# Designing a minibinder against a Streptomyces serine/threonine protein kinase

The target is a serine/threonine protein kinase from an unclassified Streptomyces, or possibly one domain of it.

Target sequence: MRLRRPASTAAAAVAIAAATALAASPAHAAEQWITFSYESPSGGWGYSTVTTGTSLKQLTCDQGTPDGLRTVSHLTMPNGNVHTLHASQGSGKCIDGSYSPMRGTYTLRVCLRNGAYGTDRHCDQNTFQY

Starting minibinder, 63 residues: VSRELTEEEFRRIEERLRRLRRAGDEDAFMRLAYRIAKRISNGLSRGRVSQERLKRFLALLAQ

Backbone model:
């Protein structure tokens, strides 16, 4: 079977023949966006990343001095849906979620919280476009 | 208004973070990491931080 276009796309993944990159990611390399909480008085803090690509990956990690607070991230999608993740397994531990990407403005907010139902504190947020 | 870190400044911070981690001084590590995290966060909002630098920093945080 002789395909005139085995490399039907300008896939940078194929250094040999500019072979096809069938995933959407190679045309625009995946980017990461990040929000860090502010530090608690006891030295706890956390962060969340959003990695773009064929899916959106929201990663949320607890960091800093163990102070009994968890890290909570809120990813507001361009359509207004909010994805909330709790990194509650201790400093240096992470949790993730994956979602269908959409174009538009995202808000990634990261807070610390005492327990699952506590008040969000030490929050910071960033907006980004995808 | 903070100026974005040069590559040399960032490499020195990476080495300092690595030394603090090797020494087991986690409190000092986390305090320095937090300060750098806020610098990186401000740079992203102004479009100044490279994705490569962000990935390098996150790798240090991941232990």

All structures and effects on binding here are computed predictions, not measurements.

## 1. Mutant K38R

What happens when K38, in the binder's second helix, becomes arginine?

Result: The modelled interface improves greatly, and this mutant replaces the starting design as the reference. The lysine hydrogen-bonds to the backbone of target F36, rests against target Y38 and forms a salt bridge with target D124. Arginine keeps all this and adds hydrogen bonds to the target's S37 backbone and Y38. Its broad guanidinium group probably suits the site because it offers more hydrogen-bond donors with the same charge.

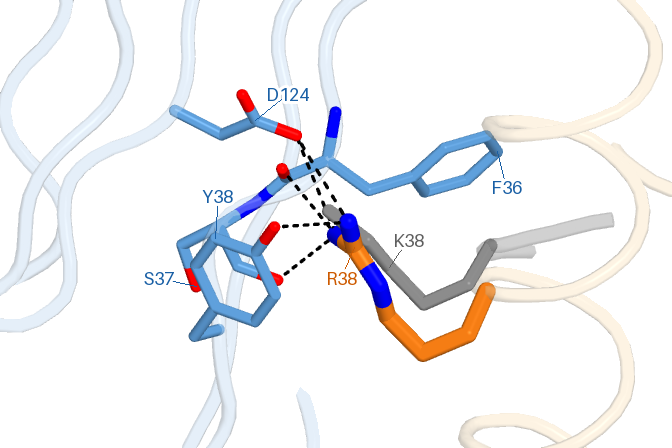
K38R, with the old side chain in gray, the new one in orange and target F36, S37, Y38 and D124 in blue. Dashes in these pictures mark polar contacts in a single prediction; some don't hold up in repeat predictions, and the text doesn't count them.

## 2. Mutant E26A

How does the binder respond to alanine in place of E26 in helix 2?

Result: It is expected to be a much weaker binder. The glutamate has no lasting contact with the target, while the alanine only grazes target Y38, and the binder shifts position. Direct contacts do not explain the loss.

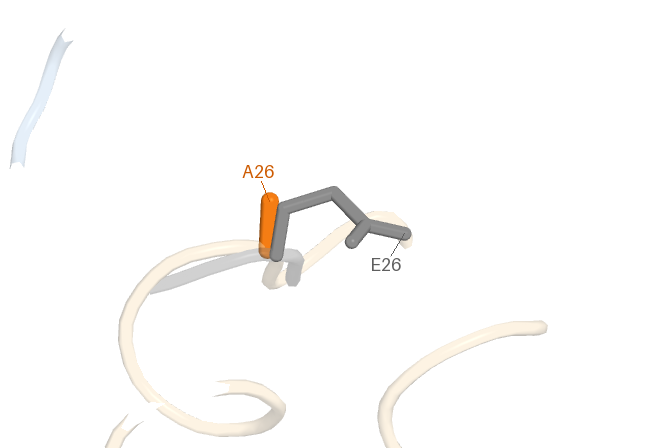
E26A, with the old binder superimposed on the new pose.

## 3. Mutant L54A

What follows from shortening L54, in helix 3, to alanine?

Result: The modelled interface deteriorates sharply. Leucine lies against target I34, whereas alanine just brushes target Q32. The binder moves, and its Q51 stops packing against target Q32. In this reference, the leucine may help hold helix 3 in place.

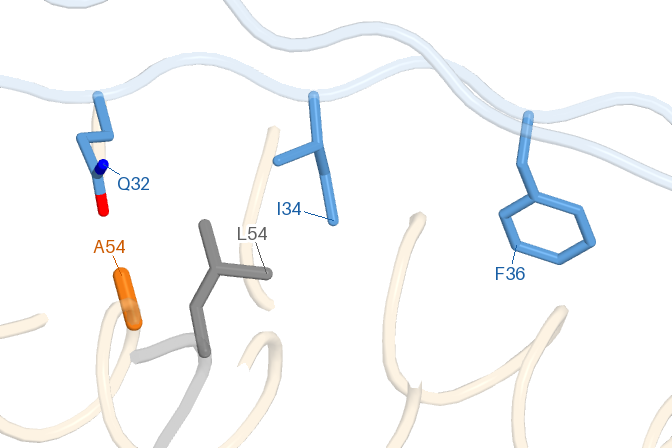
L54A beside target Q32, I34 and F36.

## 4. Mutant Y34F

Does it matter if Y34, in helix 2, loses its hydroxyl and becomes phenylalanine?

Result: A much weaker binder is expected. Tyrosine sits against target Y38, E39 and W45 and hydrogen-bonds to the E39 backbone. Phenylalanine lacks that bond and, in a shifted pose, meets target Y38, P41 and W45. Binder A33 and A37 also lose touch with target W45, so the hydroxyl may help position helix 2 in this reference.

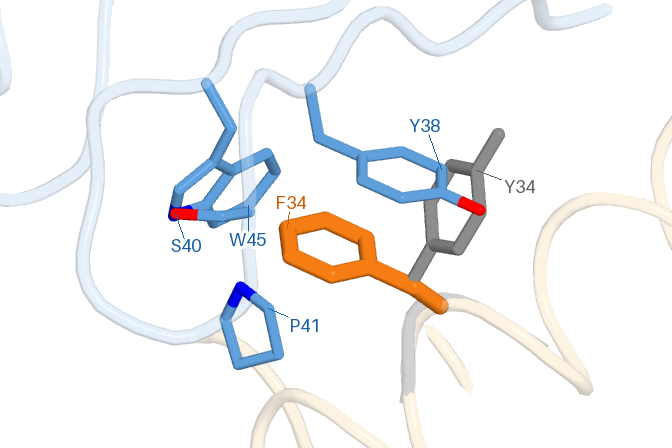
Y34F with target Y38, S40, P41 and W45, the old binder overlaid on the new pose.

## 5. Mutant M30Q

What does glutamine do in place of M30 in helix 2?

Result: The modelled interface improves, and M30Q joins K38R in the reference. Methionine simply rests on G64, in a target loop. Glutamine keeps that contact and hydrogen-bonds to target W45, Q63 and the G64 backbone. Its amide appears to satisfy polar groups that methionine leaves unused.

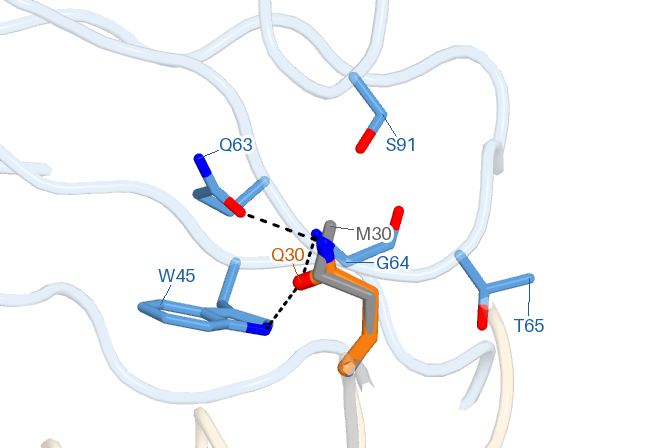
M30Q among target W45, Q63, G64, T65 and S91.

## 6. Mutant Y34F

How does Y34F fare now that the binder carries Q30?

Result: The modelled interface is about as good as before, and the reference keeps tyrosine. Phenylalanine again lacks the bond to the target's E39 backbone, but now stays against target Y38, E39 and W45. The hydrogen bonds of binder Q30, a helical turn away, may make the hydroxyl dispensable.

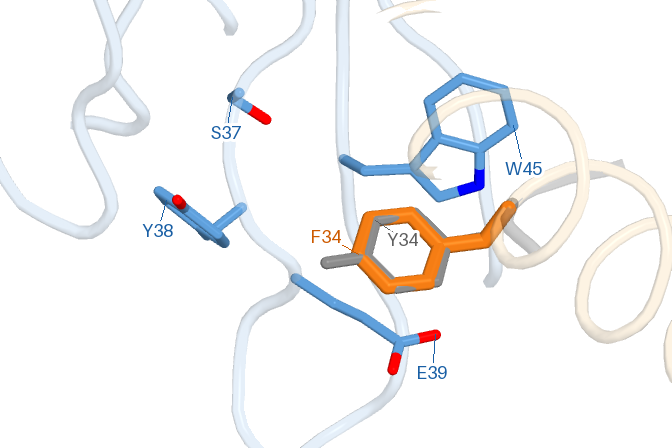
Y34F beside target S37, Y38, E39 and W45.

## 7. Mutant L54A

And how does L54A, in helix 3, fare alongside Q30?

Result: Predicted binding is essentially unchanged, and leucine stays. Packing against target Q32 and I34 dwindles to a light touch on I34, while binder K55 and L58 pick up target Q32 and F36, respectively. A better-anchored helix 2 may let the binder absorb a substitution that is costly in mutant 3.

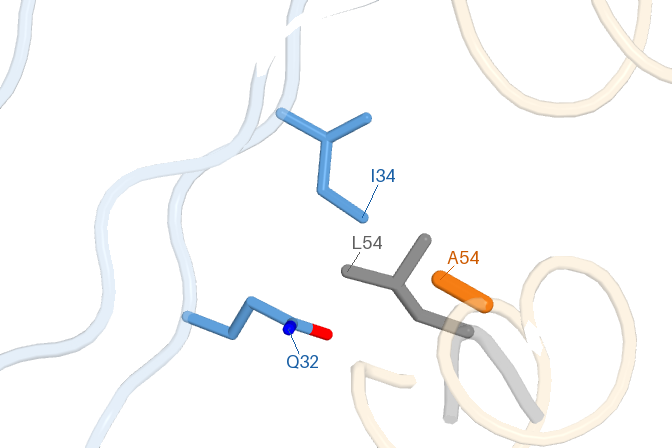
L54A next to target Q32 and I34.

## 8. Mutant L61I

What if L61, near the end of helix 3, becomes its isomer isoleucine?

Result: The modelled interface holds level, and the substitution is not adopted. Both side chains lie against target W45 and Y47, and the isoleucine's backbone adds a hydrogen bond to target Q63. Either aliphatic shape seems to suit these aromatic rings.

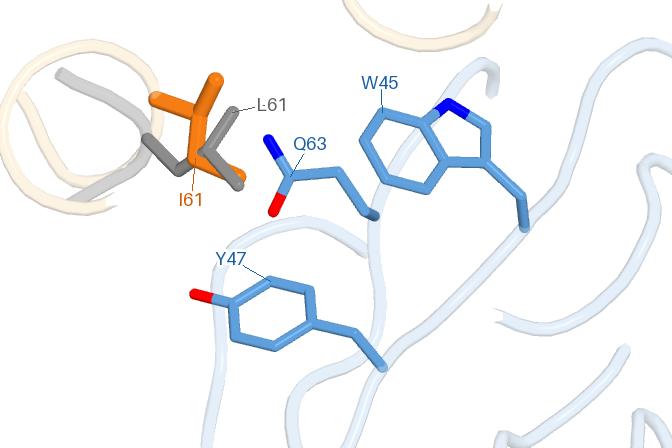
L61I with target W45, Y47 and Q63.

## 9. Mutant A37K

What is the effect of replacing A37, in helix 2, with lysine?

Result: This mutant is expected to be a far weaker binder. Like alanine, lysine contacts target F36 and W45, and it adds a salt bridge with target E39. However, binder Q30 and Y34 lose their hydrogen bonds to the target backbone, and binder A33 leaves target W45. The long, charged side chain probably disturbs a close fit, at a cost the salt bridge cannot repay.

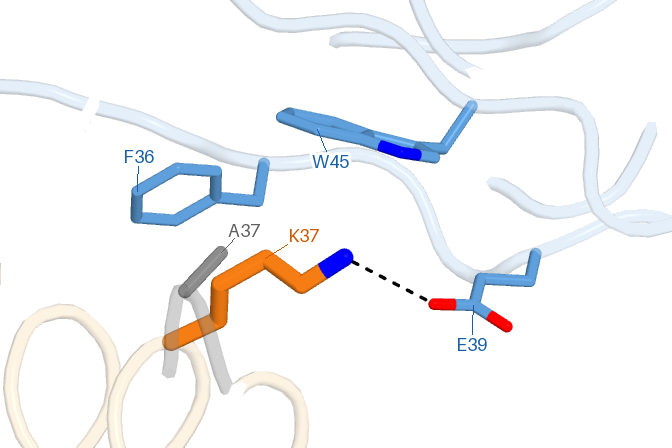
A37K beside target F36, E39 and W45.

## 10. Mutant Q30N

What comes of shortening Q30, in helix 2, to asparagine?

Result: Expected binding is about the same, so the reference retains glutamine. Asparagine still hydrogen-bonds to target Q63 and rests on G64, but gives up the bonds to target W45 and the G64 backbone. Having an amide here seems to matter more than making every possible bond.

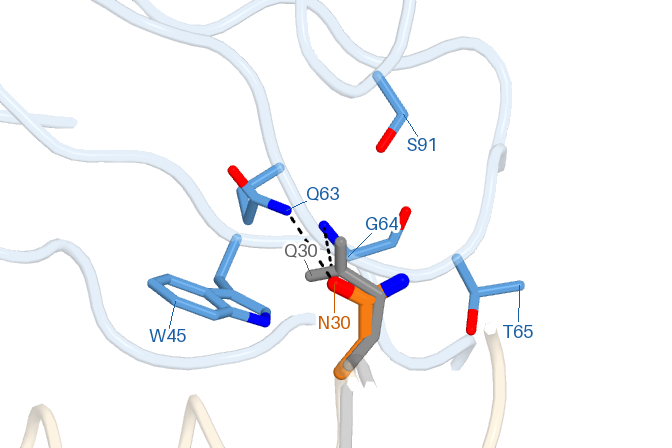
Q30N among target W45, Q63, G64, T65 and S91.

## 11. Mutant R53Q

What happens when R53, in helix 3, gives way to neutral glutamine?

Result: The mutant is expected to be a stronger binder and becomes the reference, carrying K38R, M30Q and R53Q. Neither side chain has a persistent target contact. Elsewhere, binder L61 gains contact with target Q63, and binder L54 loses contact with target Q32. These changes do not clearly account for the gain.

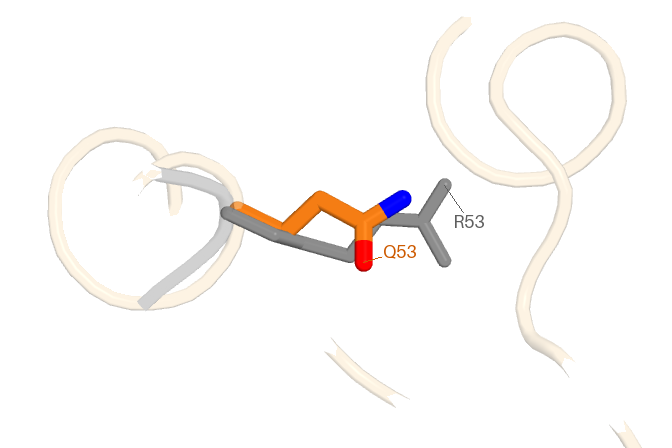
R53Q, with no target residue near enough to be drawn.

## 12. Mutant G47S

How does serine compare with G47, in the loop between binder helices 2 and 3?

Result: The modelled interface deteriorates. Glycine makes no sustained target contact, and serine only skims target R2, which explains little. The loop may need a backbone conformation that glycine adopts more easily.

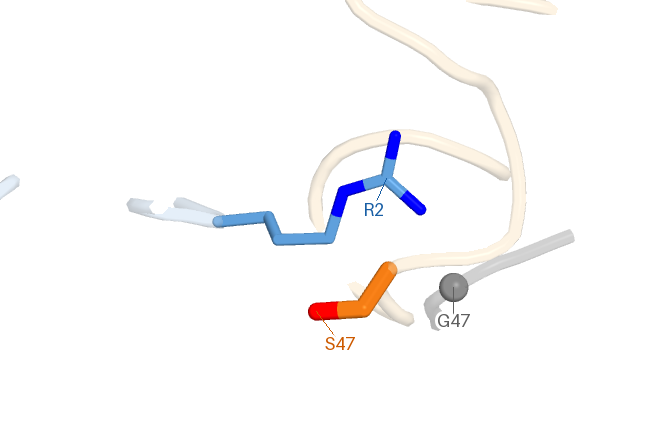
G47S near target R2.

## 13. Mutant L58F

What does phenylalanine do in place of L58 in helix 3?

Result: A considerably weaker binder is expected. Leucine fits against I34 and Y47 on the target's strands. Phenylalanine keeps these and reaches target T49, but the binder shifts and its R38 loses the bond to the target's S37 backbone. The ring may be too bulky for the original arrangement.

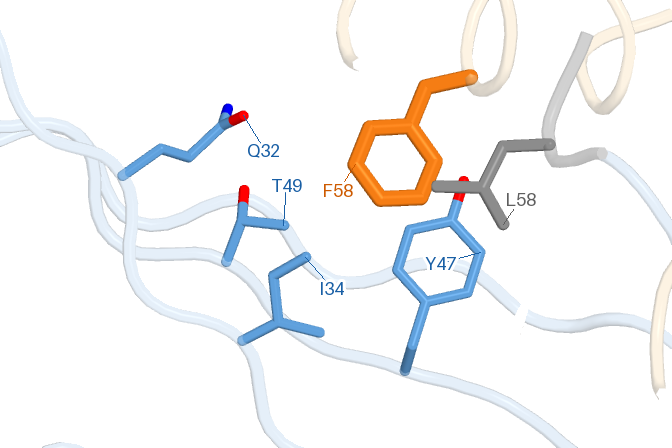
L58F with target Q32, I34, Y47 and T49.

## 14. Mutant R38Y

What if R38, in helix 2, becomes tyrosine?

Result: The modelled interface deteriorates severely. Arginine's hydrogen bonds to target F36, S37 and Y38 vanish, along with its salt bridge to target D124, and the tyrosine finds no stable partner. With mutant 1, this suggests that the site favors a flexible, positively charged donor.

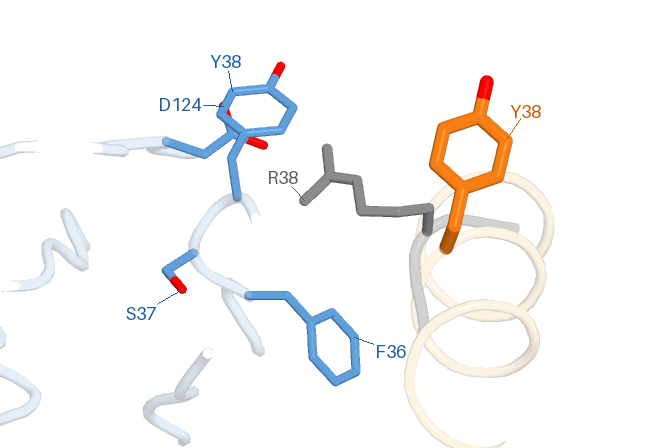
R38Y beside target F36, S37, Y38 and D124.

## 15. Mutant L58W

How does tryptophan fare in place of L58 in helix 3?

Result: The mutant is expected to bind much more weakly. Tryptophan keeps target I34 and adds Q32 and T49, but loses leucine's contact with target Y47. Both aromatic substitutions here touch more of the target yet do worse, so shape probably matters more than reach.

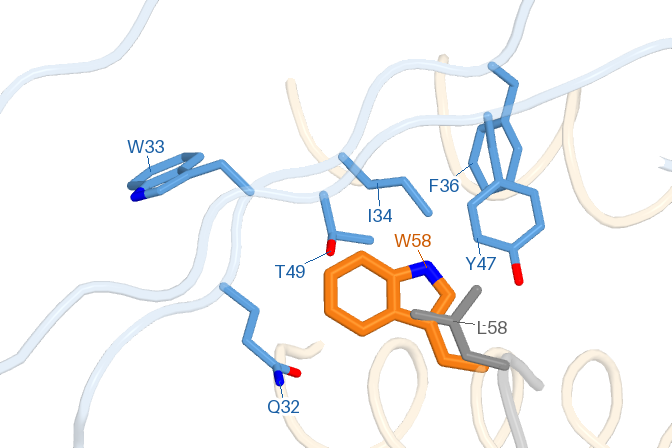
L58W among target Q32, W33, I34, F36, Y47 and T49.

## 16. Mutant L61F

What follows when L61, in helix 3, becomes phenylalanine?

Result: The modelled interface deteriorates markedly. Leucine spans target W45, Y47 and Q63, while phenylalanine touches only W45. Since isoleucine is tolerated, the likely problem is fitting a larger, flat ring against this surface.

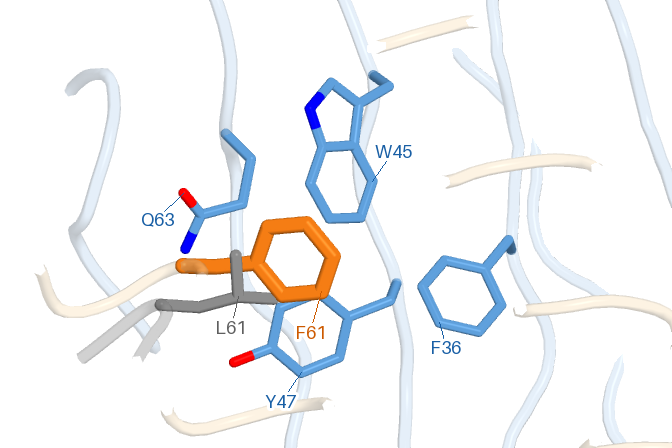
L61F with target F36, W45, Y47 and Q63.

## 17. Mutant I40M

What is the effect of exchanging I40, in helix 2, for methionine?

Result: Predicted binding scarcely changes, and isoleucine remains. Either residue leans on target F36, although binder S41 loses its contact with that ring in the mutant. The position seems to accept different hydrophobic shapes.

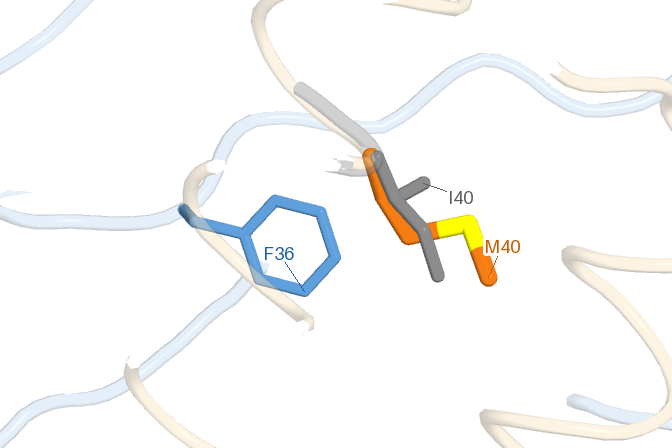
I40M beside target F36, with the old binder superimposed on the new pose.

## 18. Mutant A33D

How does the binder respond to aspartate in place of A33 in helix 2?

Result: It is expected to be a far weaker binder. Alanine's packing against target W45 gives way to a hydrogen bond with target Y38, and the binder shifts. Binder Q30 trades its bonds to target W45 and G64 for contacts with P41, S42 and G43, while binder Y34 loses its bond to target E39. A carboxylate is probably hard to bury against the tryptophan ring.

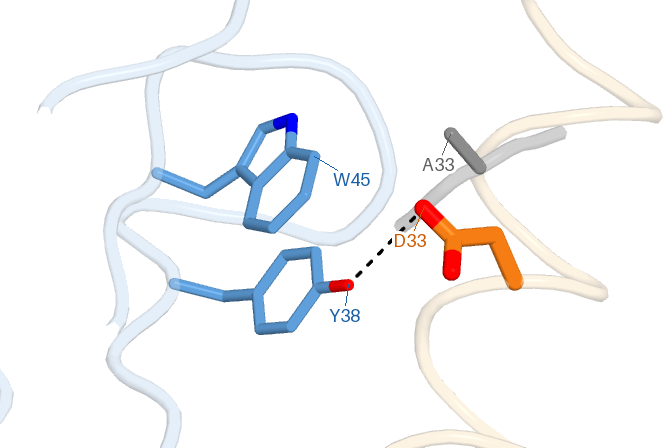
A33D next to target Y38 and W45.

## What this target wants from a binder

The best design carries M30Q, K38R and R53Q. Its interface is predicted with confidence, and it is expected to be a much stronger binder than the starting design.

Final sequence: VSRELTEEEFRRIEERLRRLRRAGDEDAFQRLAYRIARRISNGLSRGRVSQEQLKRFLALLAQ

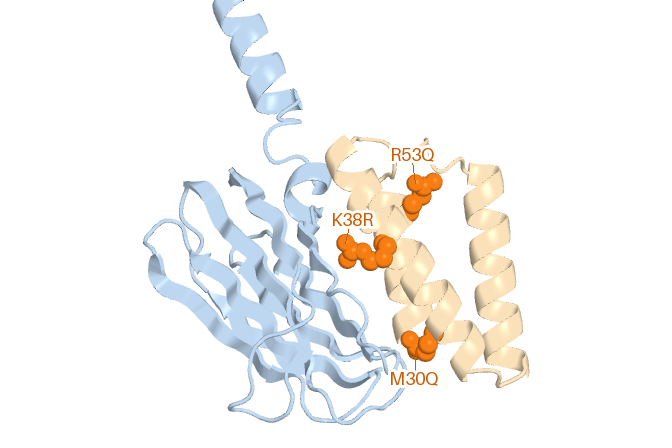
The final complex, with the target in pale blue, the binder in pale orange and the M30Q, K38R and R53Q side chains as orange spheres.

The predictions favor a close hydrophobic fit supported by polar anchors. On binder helix 2, they prefer arginine at 38, serving target D124, Y38 and the nearby backbone, and an amide at 30, beside target Q63 and G64. Between these, alanines at 33 and 37 sit against target W45, as does an aromatic ring at 34. Binder position 40 takes isoleucine or methionine against target F36.

On binder helix 3, the predictions favor medium-sized aliphatic side chains over target I34, W45 and Y47: leucine at 58, and leucine or isoleucine at 61. The binder's Y34 hydroxyl and L54 side chain can each be spared with Q30 present, but not with M30.

The substitutions to avoid are aromatics at binder positions 58 and 61, tyrosine at 38, aspartate at 33 and lysine at 37. Binder residues without lasting target contacts also count: the predictions favor glutamine over arginine at 53, and keeping E26 and G47.